# Reshaping an antibody's grip on a DUF1905 domain

The target is a DUF1905 domain-containing protein from Paenibacillaceae bacteria; DUF marks a domain of unknown function. The binder is an antibody Fv, a heavy-chain and a light-chain variable domain. All the structures and binding outcomes described here were computed, and none was measured.

Target sequence: MKIYRYKAEILKHDSMDAAYVTFPYSVEEEFSTKGQVKVKAIFDNTVEYRGSLANMGIGYHCLGITKKIRELIGKQPGDEISVEIQADNEPRIVDIPSDLEIQLQSHELTEVFSRLSYTKRKEYVEAVTSAKKPETRNNRITKVINDLK

Starting design: VH: DVQLQESGPSLVKPSQTLSLTCSVTGDSINLKAWSWIRKFPGNRLEYMGYVFLGGFTNYNPSLKSRISITRDTSKNQYYLDLNSVTTEDTATYYCANGGFDYWGQGTLVTVSA VL: DIVLTQSPATLSVTPGNSVSLSCRASQSVGEILHWYQQKSHESPRLLIKFAKTRESGIPSRFSGSGSGTDFTLSINSVETEDFGMYFCQQQISKRYTFGGGTKLEIK

A model of the two together, with the target as the first chain:
């Protein structure tokens, strides 16, 4: 997997305290897409961040730097930082507990569940796994089944 | 097919505000950045700035005290206001999208007493 | 500001010959360096983006190379419609800048 290392100035929009760094390469050429690219970044060799290269519609992509990340780095717009970026190709896997999986299979909903967004699949699984009592867990599994029918 | 067209006065007096409109057809301006560029006599190009989603702007620092770029998504137009012009602001003004693959035809604005 | 210095200022060429146009940046711009053509009474036309990627519809005789501070636009077998002004532009800093241009003219 290609790793991009470069120095960049932290930039902001004139009218808002929204900070970013420019990705100094063509995303279309490097990643074969014009859209967003999920990335893993390391700032100043120490602060890890998972975000997205976003096209601002001005011919290049940028990586937003949240206030939390700026505080961890200890830097402000106008400062230079070292940036390491690589594509974040890790699948967004949601481990389905066996009891939920059995119920999805028995109702022929496995494919329907697999087509849900990562966020929705995670919400359903967490609703099931966070239940402390067996009766509550079963009720939440039943709700997942009924929502998908 | 995206098309941009500049409109506004061709003559402005020194110390006045130069105001231009860019009308965009074939695409919505709502979610993209939209730019102004000018070309001086002698073929020097200068990037002036852009307006983006939420009214966010990014201006050439040399113009920051005098420039305003705004938009009206209901009319699919965006605007340039350049205050306190001098004869040095005489140029052909272009609007362009953020990727600079679509440009207007350009409009010559002369600043003269 | 990042200054882009284009050379030569004027390049005279007989159609059919090949030329190279130079753009040098005062500090690194990565690959965010674009090339434009502007013929008389026309708007600028994007030729090459990100130093080396031809824009859709641009003839294959145009090519770009370079990274960092030194960039080249090459035109193999110049055609009569290629005469005009050529500009480079960088977008890595907050203040985007253009080079001063190279005029390509018939010898």
């Amino acid at each position: 997997m290609k790793i991009y290392r470069y120095k960049a100035e932290i930039l902001k929009h004139d009218s808002m305290d929204a900070a970013y760094v420019t990705f100094p390469y063509s995303v279309e050429e490097e990643f074969s897409t014009k859209g967003q690219v999920k990335v893993k970044a390391i700032f100043d060799n120490t602060v890890e961040y998972r975000g997205s290269l976003a096209n601002m519609g001005i011919g290049y992509h940028c990586l937003g730097i949240t206030k939390k990340i700026r505080e961890l780095i200890g830097k402000q717009p106008g400062d230079e930082i070292s940036v390491e970026i690589q594509a974040d190709n890790e699948p967004r896997i949601v481990d389905i507990p066996s009891d939920l999986e059995i119920q999805l299979q028995s109702h022929e909903l496995t494919e329907v569940f697999s087509r849900l967004s990562y966020t929705k699949r995670k919400e359903y699984v967490e609703a099931v796994t966070s239940a402390k009592k067996p009766e509550t867990r079963n009720n939440r599994i039943t709700k997942v089944i009924n929502d998908l029918k | 097919d995206v098309q941009l067209q500049e409109s506004g006065p061709s003559l402005v007096k020194p110390s006045q505000t130069l105001s231009l409109t860019c009308s965009v057809t074939g695409d919505s301006i709502n979610l993209k950045a939209w730019s102004w560029i000018r070309k001086f006599p002698g073929n020097r190009l200068e990037y002036m700035g852009y307006v983006f989603l939420g009214g966010f702007t990014n201006y050439n620092p040399s113009l920051k005290s005098r420039i305003s770029i705004t938009r009206d998504t209901s009319k699919n137009q965006y605007y340039l206001d350049l205050n306190s012009v001098t004869t040095e602001d005489t140029a052909t003004y272009y609007c362009a999208n953020g990727g600079f693959d679509y440009w207007g035809q350009g409009t010559l604005v002369t600043v003269s007493a | 500001d990042i200054v882009l210095t284009q050379s030569p200022a004027t390049l005279s060429v007989t159609p059919g010959n090949s030329v190279s146009l130079s753009c040098r940046a005062s500090q690194s711009v990565g690959e965010i360096l674009h090339w434009y053509q502007q013929k008389s009474h026309e708007s600028p036309r994007l030729l090459i983006k990100f130093a080396k990627t031809r824009e859709s519809g641009i003839p294959s005789r145009f090519s770009g190379s370079g990274s960092g501070t030194d960039f080249t636009l090459s035109i193999n077998s110049v055609e009569t419609e290629d005469f005009g002004m050529y500009f480079c532009q960088q977008q890595i800093s907050k203040r985007y800048t253009f080079g001063g241009g190279t005029k390509l003219e018939i010898k």

Residues are numbered sequentially along each chain. The starting design sat over three target loops, His13 to Met16, Pro24 to Ser26 and Met56 to Tyr60, and also reached Thr22 on a strand and Glu29 on a helix. The heavy chain covered His13, Met16, Met56 and Ile58, with Lys64 forming a salt bridge to the target's Asp14. The light chain covered Pro24, Tyr25 and Tyr60, and its Lys94 also paired with Asp14. Each candidate below changed the working design, the best one so far.

## 1. Heavy-chain position 99

The first candidate carried heavy-chain G99A, in CDR-H3. Computed binding stayed about level, so the working design was kept. Gly99 had only grazed the target's Gly57, Ile58 and Gly59, and Ala99 still grazed the two glycines. One added methyl group probably offered too little new surface to matter.

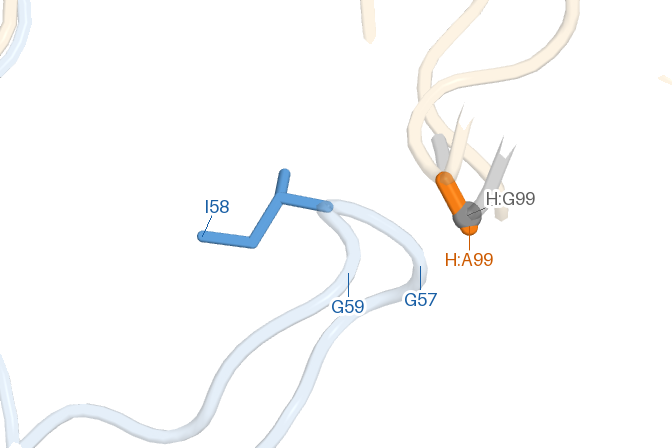
Heavy-chain G99A beside the target's Gly57, Ile58 and Gly59, with the old side chain gray, the new one orange and the target blue. Throughout, dashed lines are the polar contacts of just the one model drawn; the text follows the consensus of the predictions, so the two can differ.

## 2. Light-chain position 31

Light-chain E31R, in CDR-L1, lowered the predicted affinity, and the change was dropped. Glu31 had shared a backbone-to-backbone hydrogen bond with the target's Pro24 and packed against Tyr25, though its negative charge lay close to the target's Glu30. Arg31 had no reliable modelled position. Charge alone would have favored arginine near Glu30, so the contacts do not explain the loss.

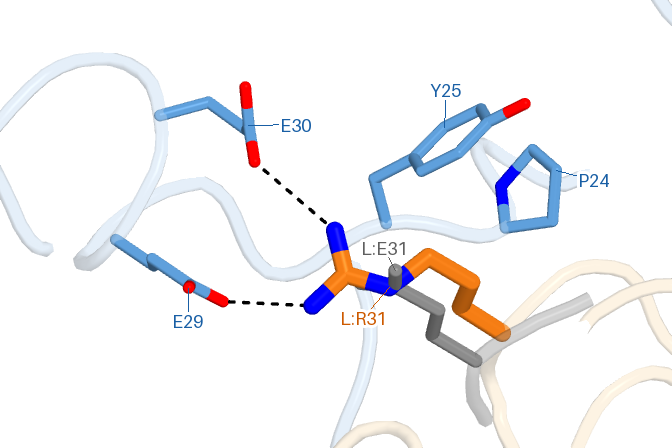
Light-chain E31R near the target's Pro24, Tyr25, Glu29 and Glu30.

## 3. Heavy-chain positions 50, 59 and 98, light-chain position 32

This candidate combined heavy-chain Y50W + Y59E + G98R with light-chain I32T. Its computed binding went down, and the working design stood. Before the changes, heavy-chain Tyr50 packed on the target's His13 and Ile58, the backbone of Tyr59 hydrogen-bonded to Asp14, and Gly98 skimmed the loop at Gly57 to Gly59. Light-chain Ile32 packed on Pro24 and Tyr60. The model could not place the new residues with confidence. Glu59 may have brought unwelcome negative charge near Asp14, but four changes together leave the cause open.

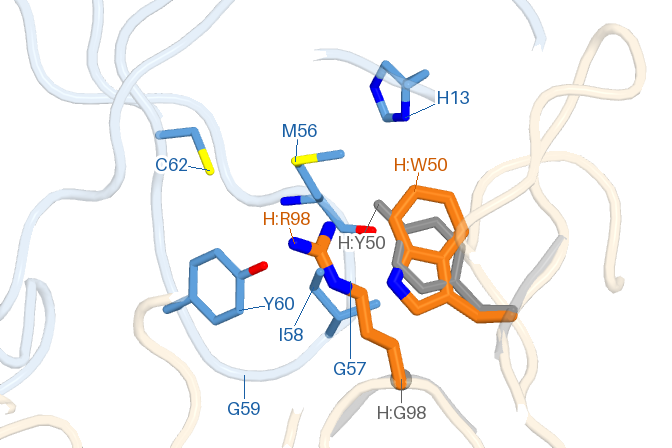
Heavy-chain G98R and Y50W, laid onto the earlier design's pose, near the target's His13, Met56, Ile58 and Tyr60.

## 4. Heavy-chain positions 57, 97 and 98, light-chain position 96

Next came heavy-chain T57Q + N97S + G98H with light-chain Y96L. Predicted affinity fell, and none of the four was carried forward. Thr57 had made backbone hydrogen bonds to the target's Asp14 and Ser15, while Asn97 had no steady contact and Gly98 only a glancing one. Light-chain Tyr96 had both packed on and hydrogen-bonded to the target's Tyr60. Leucine has no side-chain group for such a bond, which may have contributed, but the predicted pose was too uncertain to apportion blame.

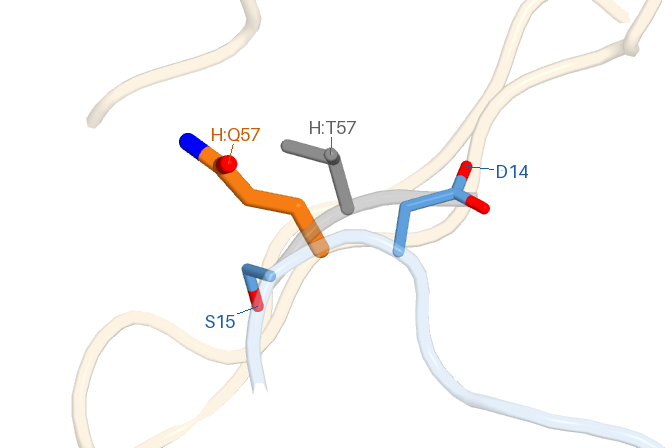
Heavy-chain T57Q near the target's Asp14 and Ser15.

## 5. Heavy-chain positions 50 and 52, light-chain positions 50 and 52

With heavy-chain Y50R + F52L and light-chain F50E + K52L, computed binding dropped, leaving the working design in place. Heavy-chain Tyr50 had covered His13 and Ile58, and Phe52 had covered Met56. Light-chain Phe50 had lain across Tyr25, Ser26, Gly59 and Tyr60, with Lys52 at the fringe near Glu29. No trustworthy pose emerged for the new set. Replacing an aromatic ring with charged glutamate among the target's tyrosines is one plausible cost, though not an isolated one.

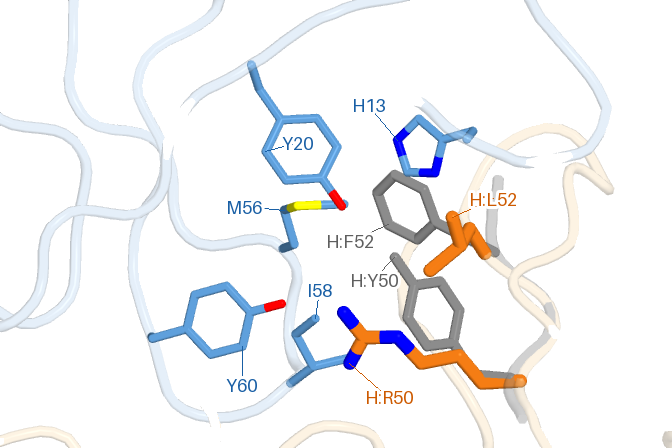
Heavy-chain Y50R and F52L, laid onto the earlier design's pose, near the target's His13, Met56 and Ile58.

## 6. Heavy-chain positions 50, 56 and 59, light-chain position 52

Heavy-chain Y50F + F56L + Y59S and light-chain K52R were tried together. The candidate's predicted affinity was lower, so it was set aside. Tyr50 had packed on His13 and Ile58, Phe56 on Met16, and Tyr59 had offered its backbone to Asp14; light-chain Lys52 had made only marginal contact with Glu29. Several of these swaps were mild, and with no dependable model of the new contacts, the drop remains unexplained.

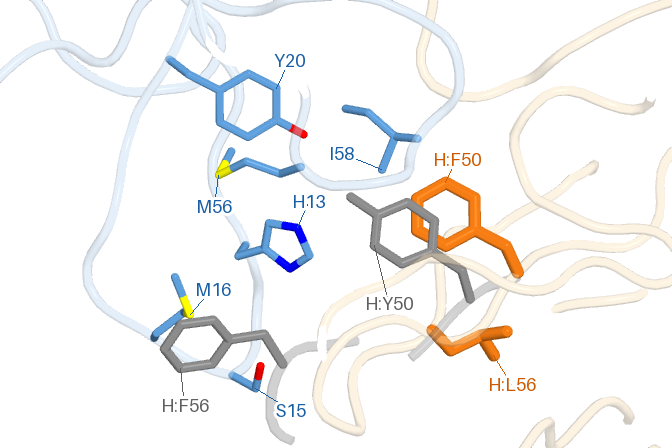
Heavy-chain Y50F and F56L near the target's His13, Met16, Met56 and Ile58.

## 7. Heavy-chain positions 57 and 98, light-chain positions 53 and 91

Heavy-chain T57N + G98F joined light-chain T53H + Q91I in this candidate. Computed binding went down, and the changes were not kept. Thr57 had held Asp14 and Ser15 through its backbone, Gly98 had brushed the Gly57 to Gly59 loop, light-chain Thr53 had hydrogen-bonded to Glu29, and Gln91 had packed on Tyr60. The new arrangement was not confidently modelled. A bulky phenylalanine in place of Gly98 may have crowded the loop, but the other three changes could equally have mattered.

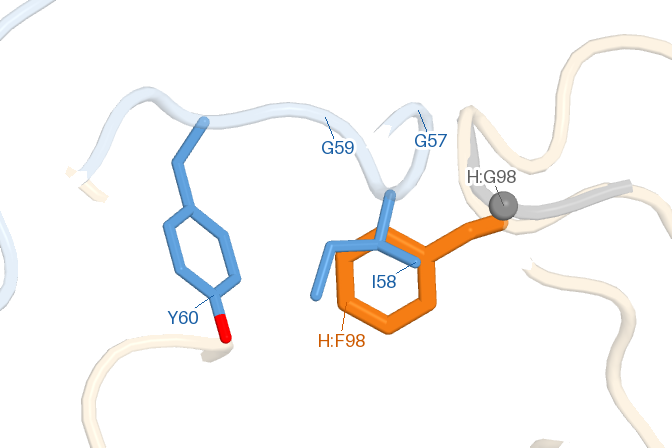
Heavy-chain G98F, laid onto the earlier design's pose, near the target's Gly57, Ile58, Gly59 and Tyr60.

## 8. Light-chain position 92

Light-chain I92F, a single change in CDR-L3, raised the predicted affinity by a wide margin and became part of the working design. Ile92 had packed only on the target's Thr22. Phe92 reached Tyr6, Ala8, Thr22 and Pro24, and light-chain Ile32 gained a backbone-to-backbone hydrogen bond with Pro24. The larger aromatic side chain probably filled this mostly greasy patch better.

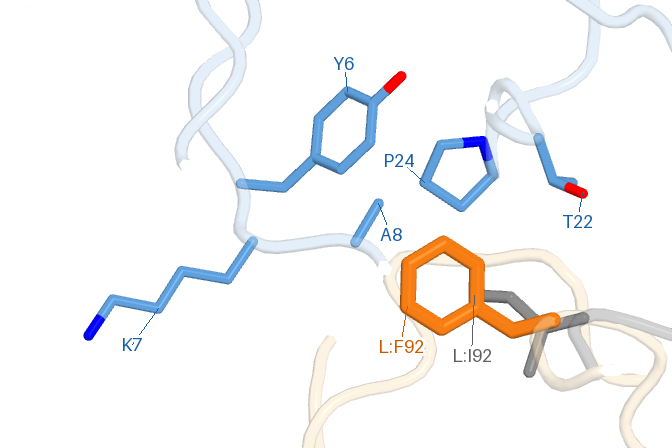
Light-chain I92F near the target's Tyr6, Ala8, Thr22 and Pro24.

## 9. Light-chain position 50

Light-chain F50Y, in CDR-L2, sent computed binding down sharply, so Phe50 stayed. Tyr50 kept the packing on the target's Tyr25, Ser26 and Tyr60, and even added a hydrogen bond to the backbone of Gly59. Elsewhere, light-chain Ile32 lost its backbone bond with Pro24, and Phe92 lost its contact with Tyr6. Those losses fit the direction of the result, but the contacts do not fully explain its size.

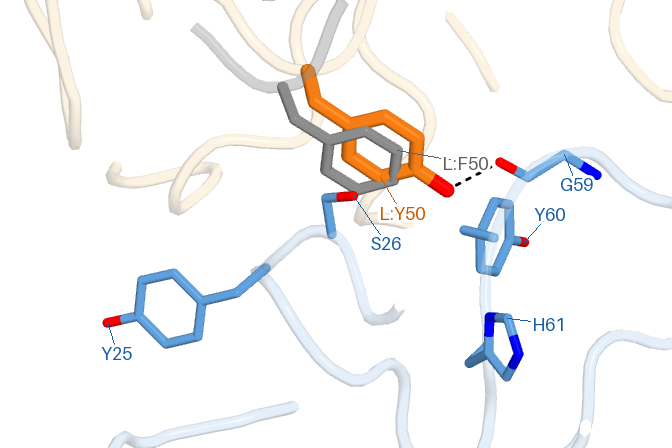
Light-chain F50Y near the target's Tyr25, Ser26, Gly59 and Tyr60.

## 10. Light-chain position 30

Light-chain G30V, in CDR-L1, gave a clear rise in predicted affinity and was carried forward. Gly30 had only skirted the target's Pro24 and Tyr25, whereas Val30 packed on both and on Tyr6. Light-chain Phe50 also reached Pro24, and the Gln91 side chain hydrogen-bonded to the backbone of Ile58. There were losses too: heavy-chain Phe52 left Met56, Thr57 gave up its backbone bond with Asp14, and light-chain Lys94 its bond to the backbone of Lys12. The new greasy surface plausibly outweighed them.

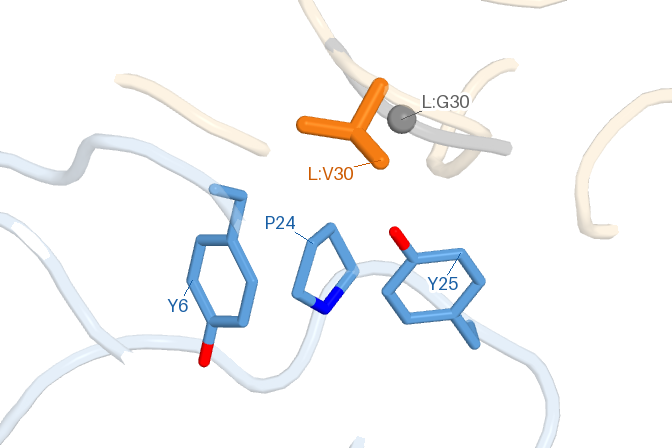
Light-chain G30V near the target's Tyr6, Pro24 and Tyr25.

## 11. Light-chain position 50 again

For light-chain F50L, predicted affinity fell steeply, and the working design was unchanged. Phe50 had packed on the target's Pro24, Tyr25, Ser26 and Tyr60; Leu50 kept only Ser26. Light-chain Val30 lost Tyr6, and Ile32 lost its backbone bond with Pro24. New packing by heavy-chain Phe52 on Met56, and by light-chain Ile32 on Thr22 and Lys52 on Glu29, did not compensate. Leucine, smaller and not aromatic, probably could not span the same surface.

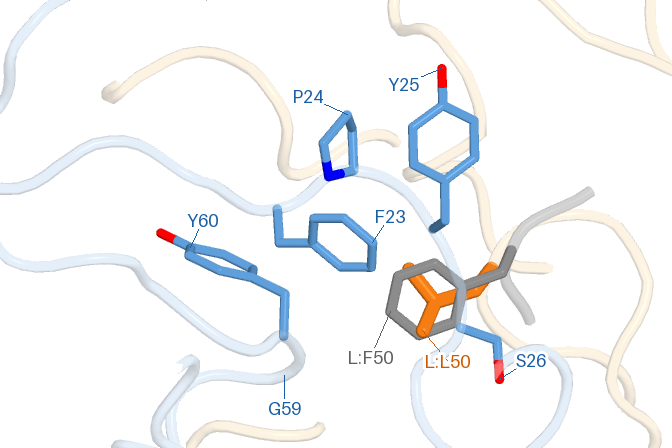
Light-chain F50L near the target's Pro24, Tyr25, Ser26 and Tyr60.

## 12. Heavy-chain positions 52 and 101, light-chain positions 31 and 91

Heavy-chain F52L + D101E and light-chain E31Q + Q91L arrived together. Computed binding went up clearly, and all four entered the working design. Leu52 still packed on the target's His13, and position 101 had no steady contact before or after. Gln31 kept the backbone bond with Pro24 and the packing on Tyr25 while removing a negative charge near Glu30, a plausible benefit. Leu91 gave up the hydrogen bond to Ile58 but stayed on Tyr60. Heavy-chain Thr57 and Lys64 both regained their links to Asp14. No single change can claim the gain.

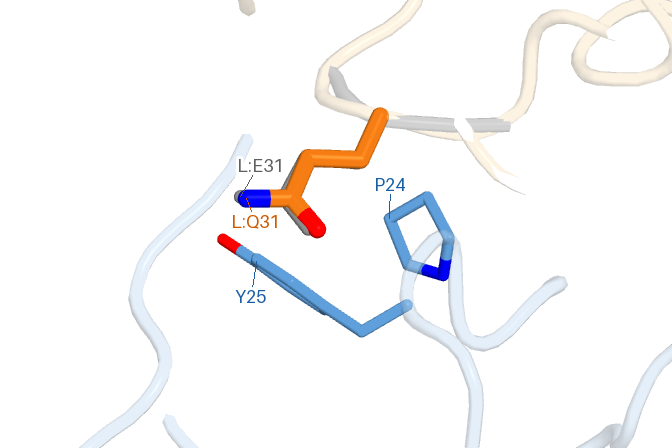
Light-chain E31Q near the target's Pro24 and Tyr25.

## 13. Heavy-chain position 98, light-chain positions 30, 53 and 92

This candidate paired heavy-chain G98T with light-chain V30F + T53S + F92D. Its predicted affinity fell a long way, and the working design held. Val30 had packed on Tyr6, Pro24 and Tyr25, Thr53 on Glu29, and Phe92 on Tyr6, Ala8, Thr22 and Pro24, while Gly98 was barely involved. The replacements could not be placed reliably. A charged aspartate is a poor match for the greasy patch under Phe92, so F92D is a likely contributor, though not a proven one.

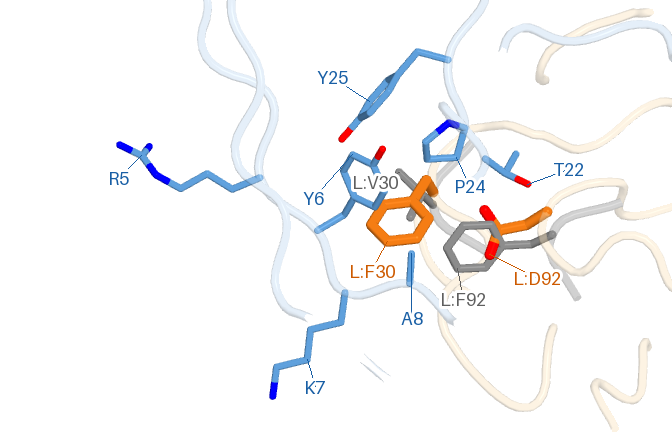
Light-chain V30F and F92D, laid onto the earlier design's pose, near the target's Tyr6, Ala8, Thr22 and Pro24.

## 14. Heavy-chain position 56

Heavy-chain F56Y, in CDR-H2, left computed binding essentially unchanged, and Phe56 was retained. Both side chains packed on the target's Ser15 and Met16. The aromatic ring common to the two probably supplied most of what this position offers.

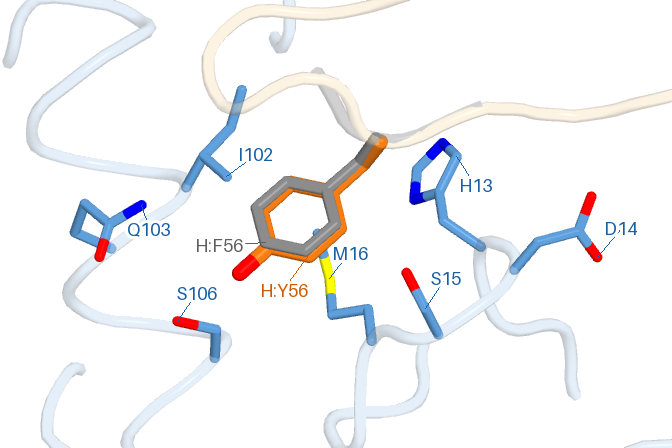
Heavy-chain F56Y, with the old binder laid onto the new pose, near the target's His13, Asp14, Ser15 and Met16.

## 15. Light-chain position 30 again

Light-chain V30T brought a large drop in predicted affinity, so Val30 remained. Thr30 packed only on the target's Pro24, losing Tyr6 and Tyr25. Light-chain Gln31 and Ile32 lost their backbone bonds with Pro24, and heavy-chain Lys64 its salt bridge with Asp14; a new backbone bond between heavy-chain Gly98 and Gly59 did not make up for this. Threonine is close to valine in size but more polar, which suggests that greasiness matters here.

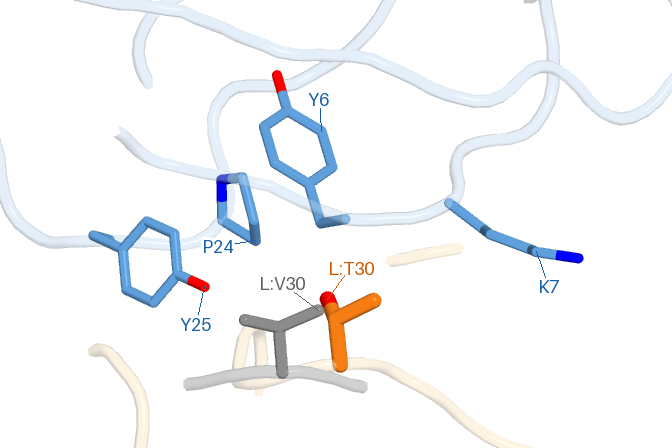
Light-chain V30T near the target's Tyr6, Pro24 and Tyr25.

## 16. Heavy-chain position 99 again

Heavy-chain G99Q made no real difference to computed binding, and Gly99 was kept. Gln99 packed on the target's Gly57, but heavy-chain Ala33 lost its packing on Ile58. The small gain and small loss may simply have cancelled.

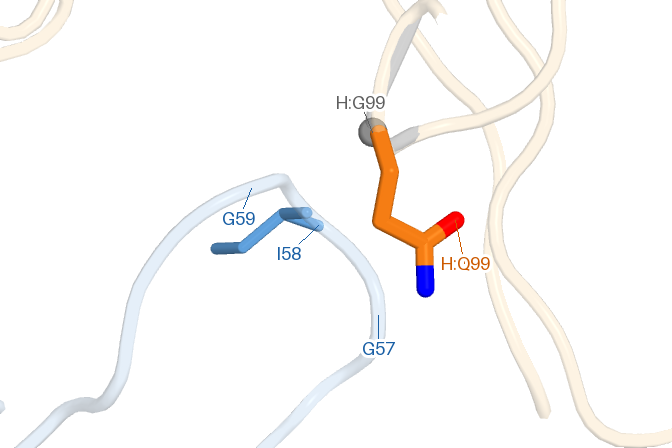
Heavy-chain G99Q near the target's Gly57, Ile58 and Gly59.

## The final design

The best design was the one reached with the four joint changes. It differs from the start by heavy-chain F52L + D101E and light-chain G30V + E31Q + Q91L + I92F, and its predicted affinity is far higher.

Final design: VH: DVQLQESGPSLVKPSQTLSLTCSVTGDSINLKAWSWIRKFPGNRLEYMGYVLLGGFTNYNPSLKSRISITRDTSKNQYYLDLNSVTTEDTATYYCANGGFEYWGQGTLVTVSA VL: DIVLTQSPATLSVTPGNSVSLSCRASQSVVQILHWYQQKSHESPRLLIKFAKTRESGIPSRFSGSGSGTDFTLSINSVETEDFGMYFCQQLFSKRYTFGGGTKLEIK

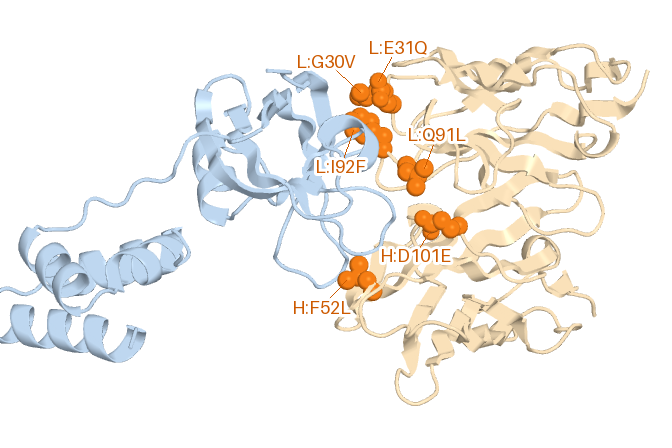
The whole final complex, target pale blue and binder pale orange, with the side chains that differ from the start as orange spheres.

## What this target wants from a binder

The predictions favor a greasy light-chain surface over the target's Tyr6, Ala8, Thr22, Pro24, Tyr25 and Tyr60. Position 92 wants a large aromatic: phenylalanine far outdid isoleucine. Position 50 wants phenylalanine specifically, since tyrosine and leucine each cost a great deal alone. Position 30 favors valine over glycine or threonine; phenylalanine there was tried only in a failed group.

At light-chain position 31, arginine did poorly alone, while glutamine arrived in a successful group, so its own value is unsettled. Tyr96 is worth keeping for its contacts with Tyr60, although leucine was tested there only alongside other changes.

On the heavy chain, position 56 accepts phenylalanine or tyrosine, and position 99 tolerates alanine or glutamine without benefit. Replacements for Tyr50, Thr57 and Gly98 appeared only in groups that lost, so keeping the originals is the cautious choice. Lys64 and light-chain Lys94 suit the negative charge of Asp14, but neither was varied.

What the predictions advise against is trimming or adding polarity to the light-chain surface at positions 30 and 50. Charge at positions 50 and 92 also looks risky, though it was tested only in combination.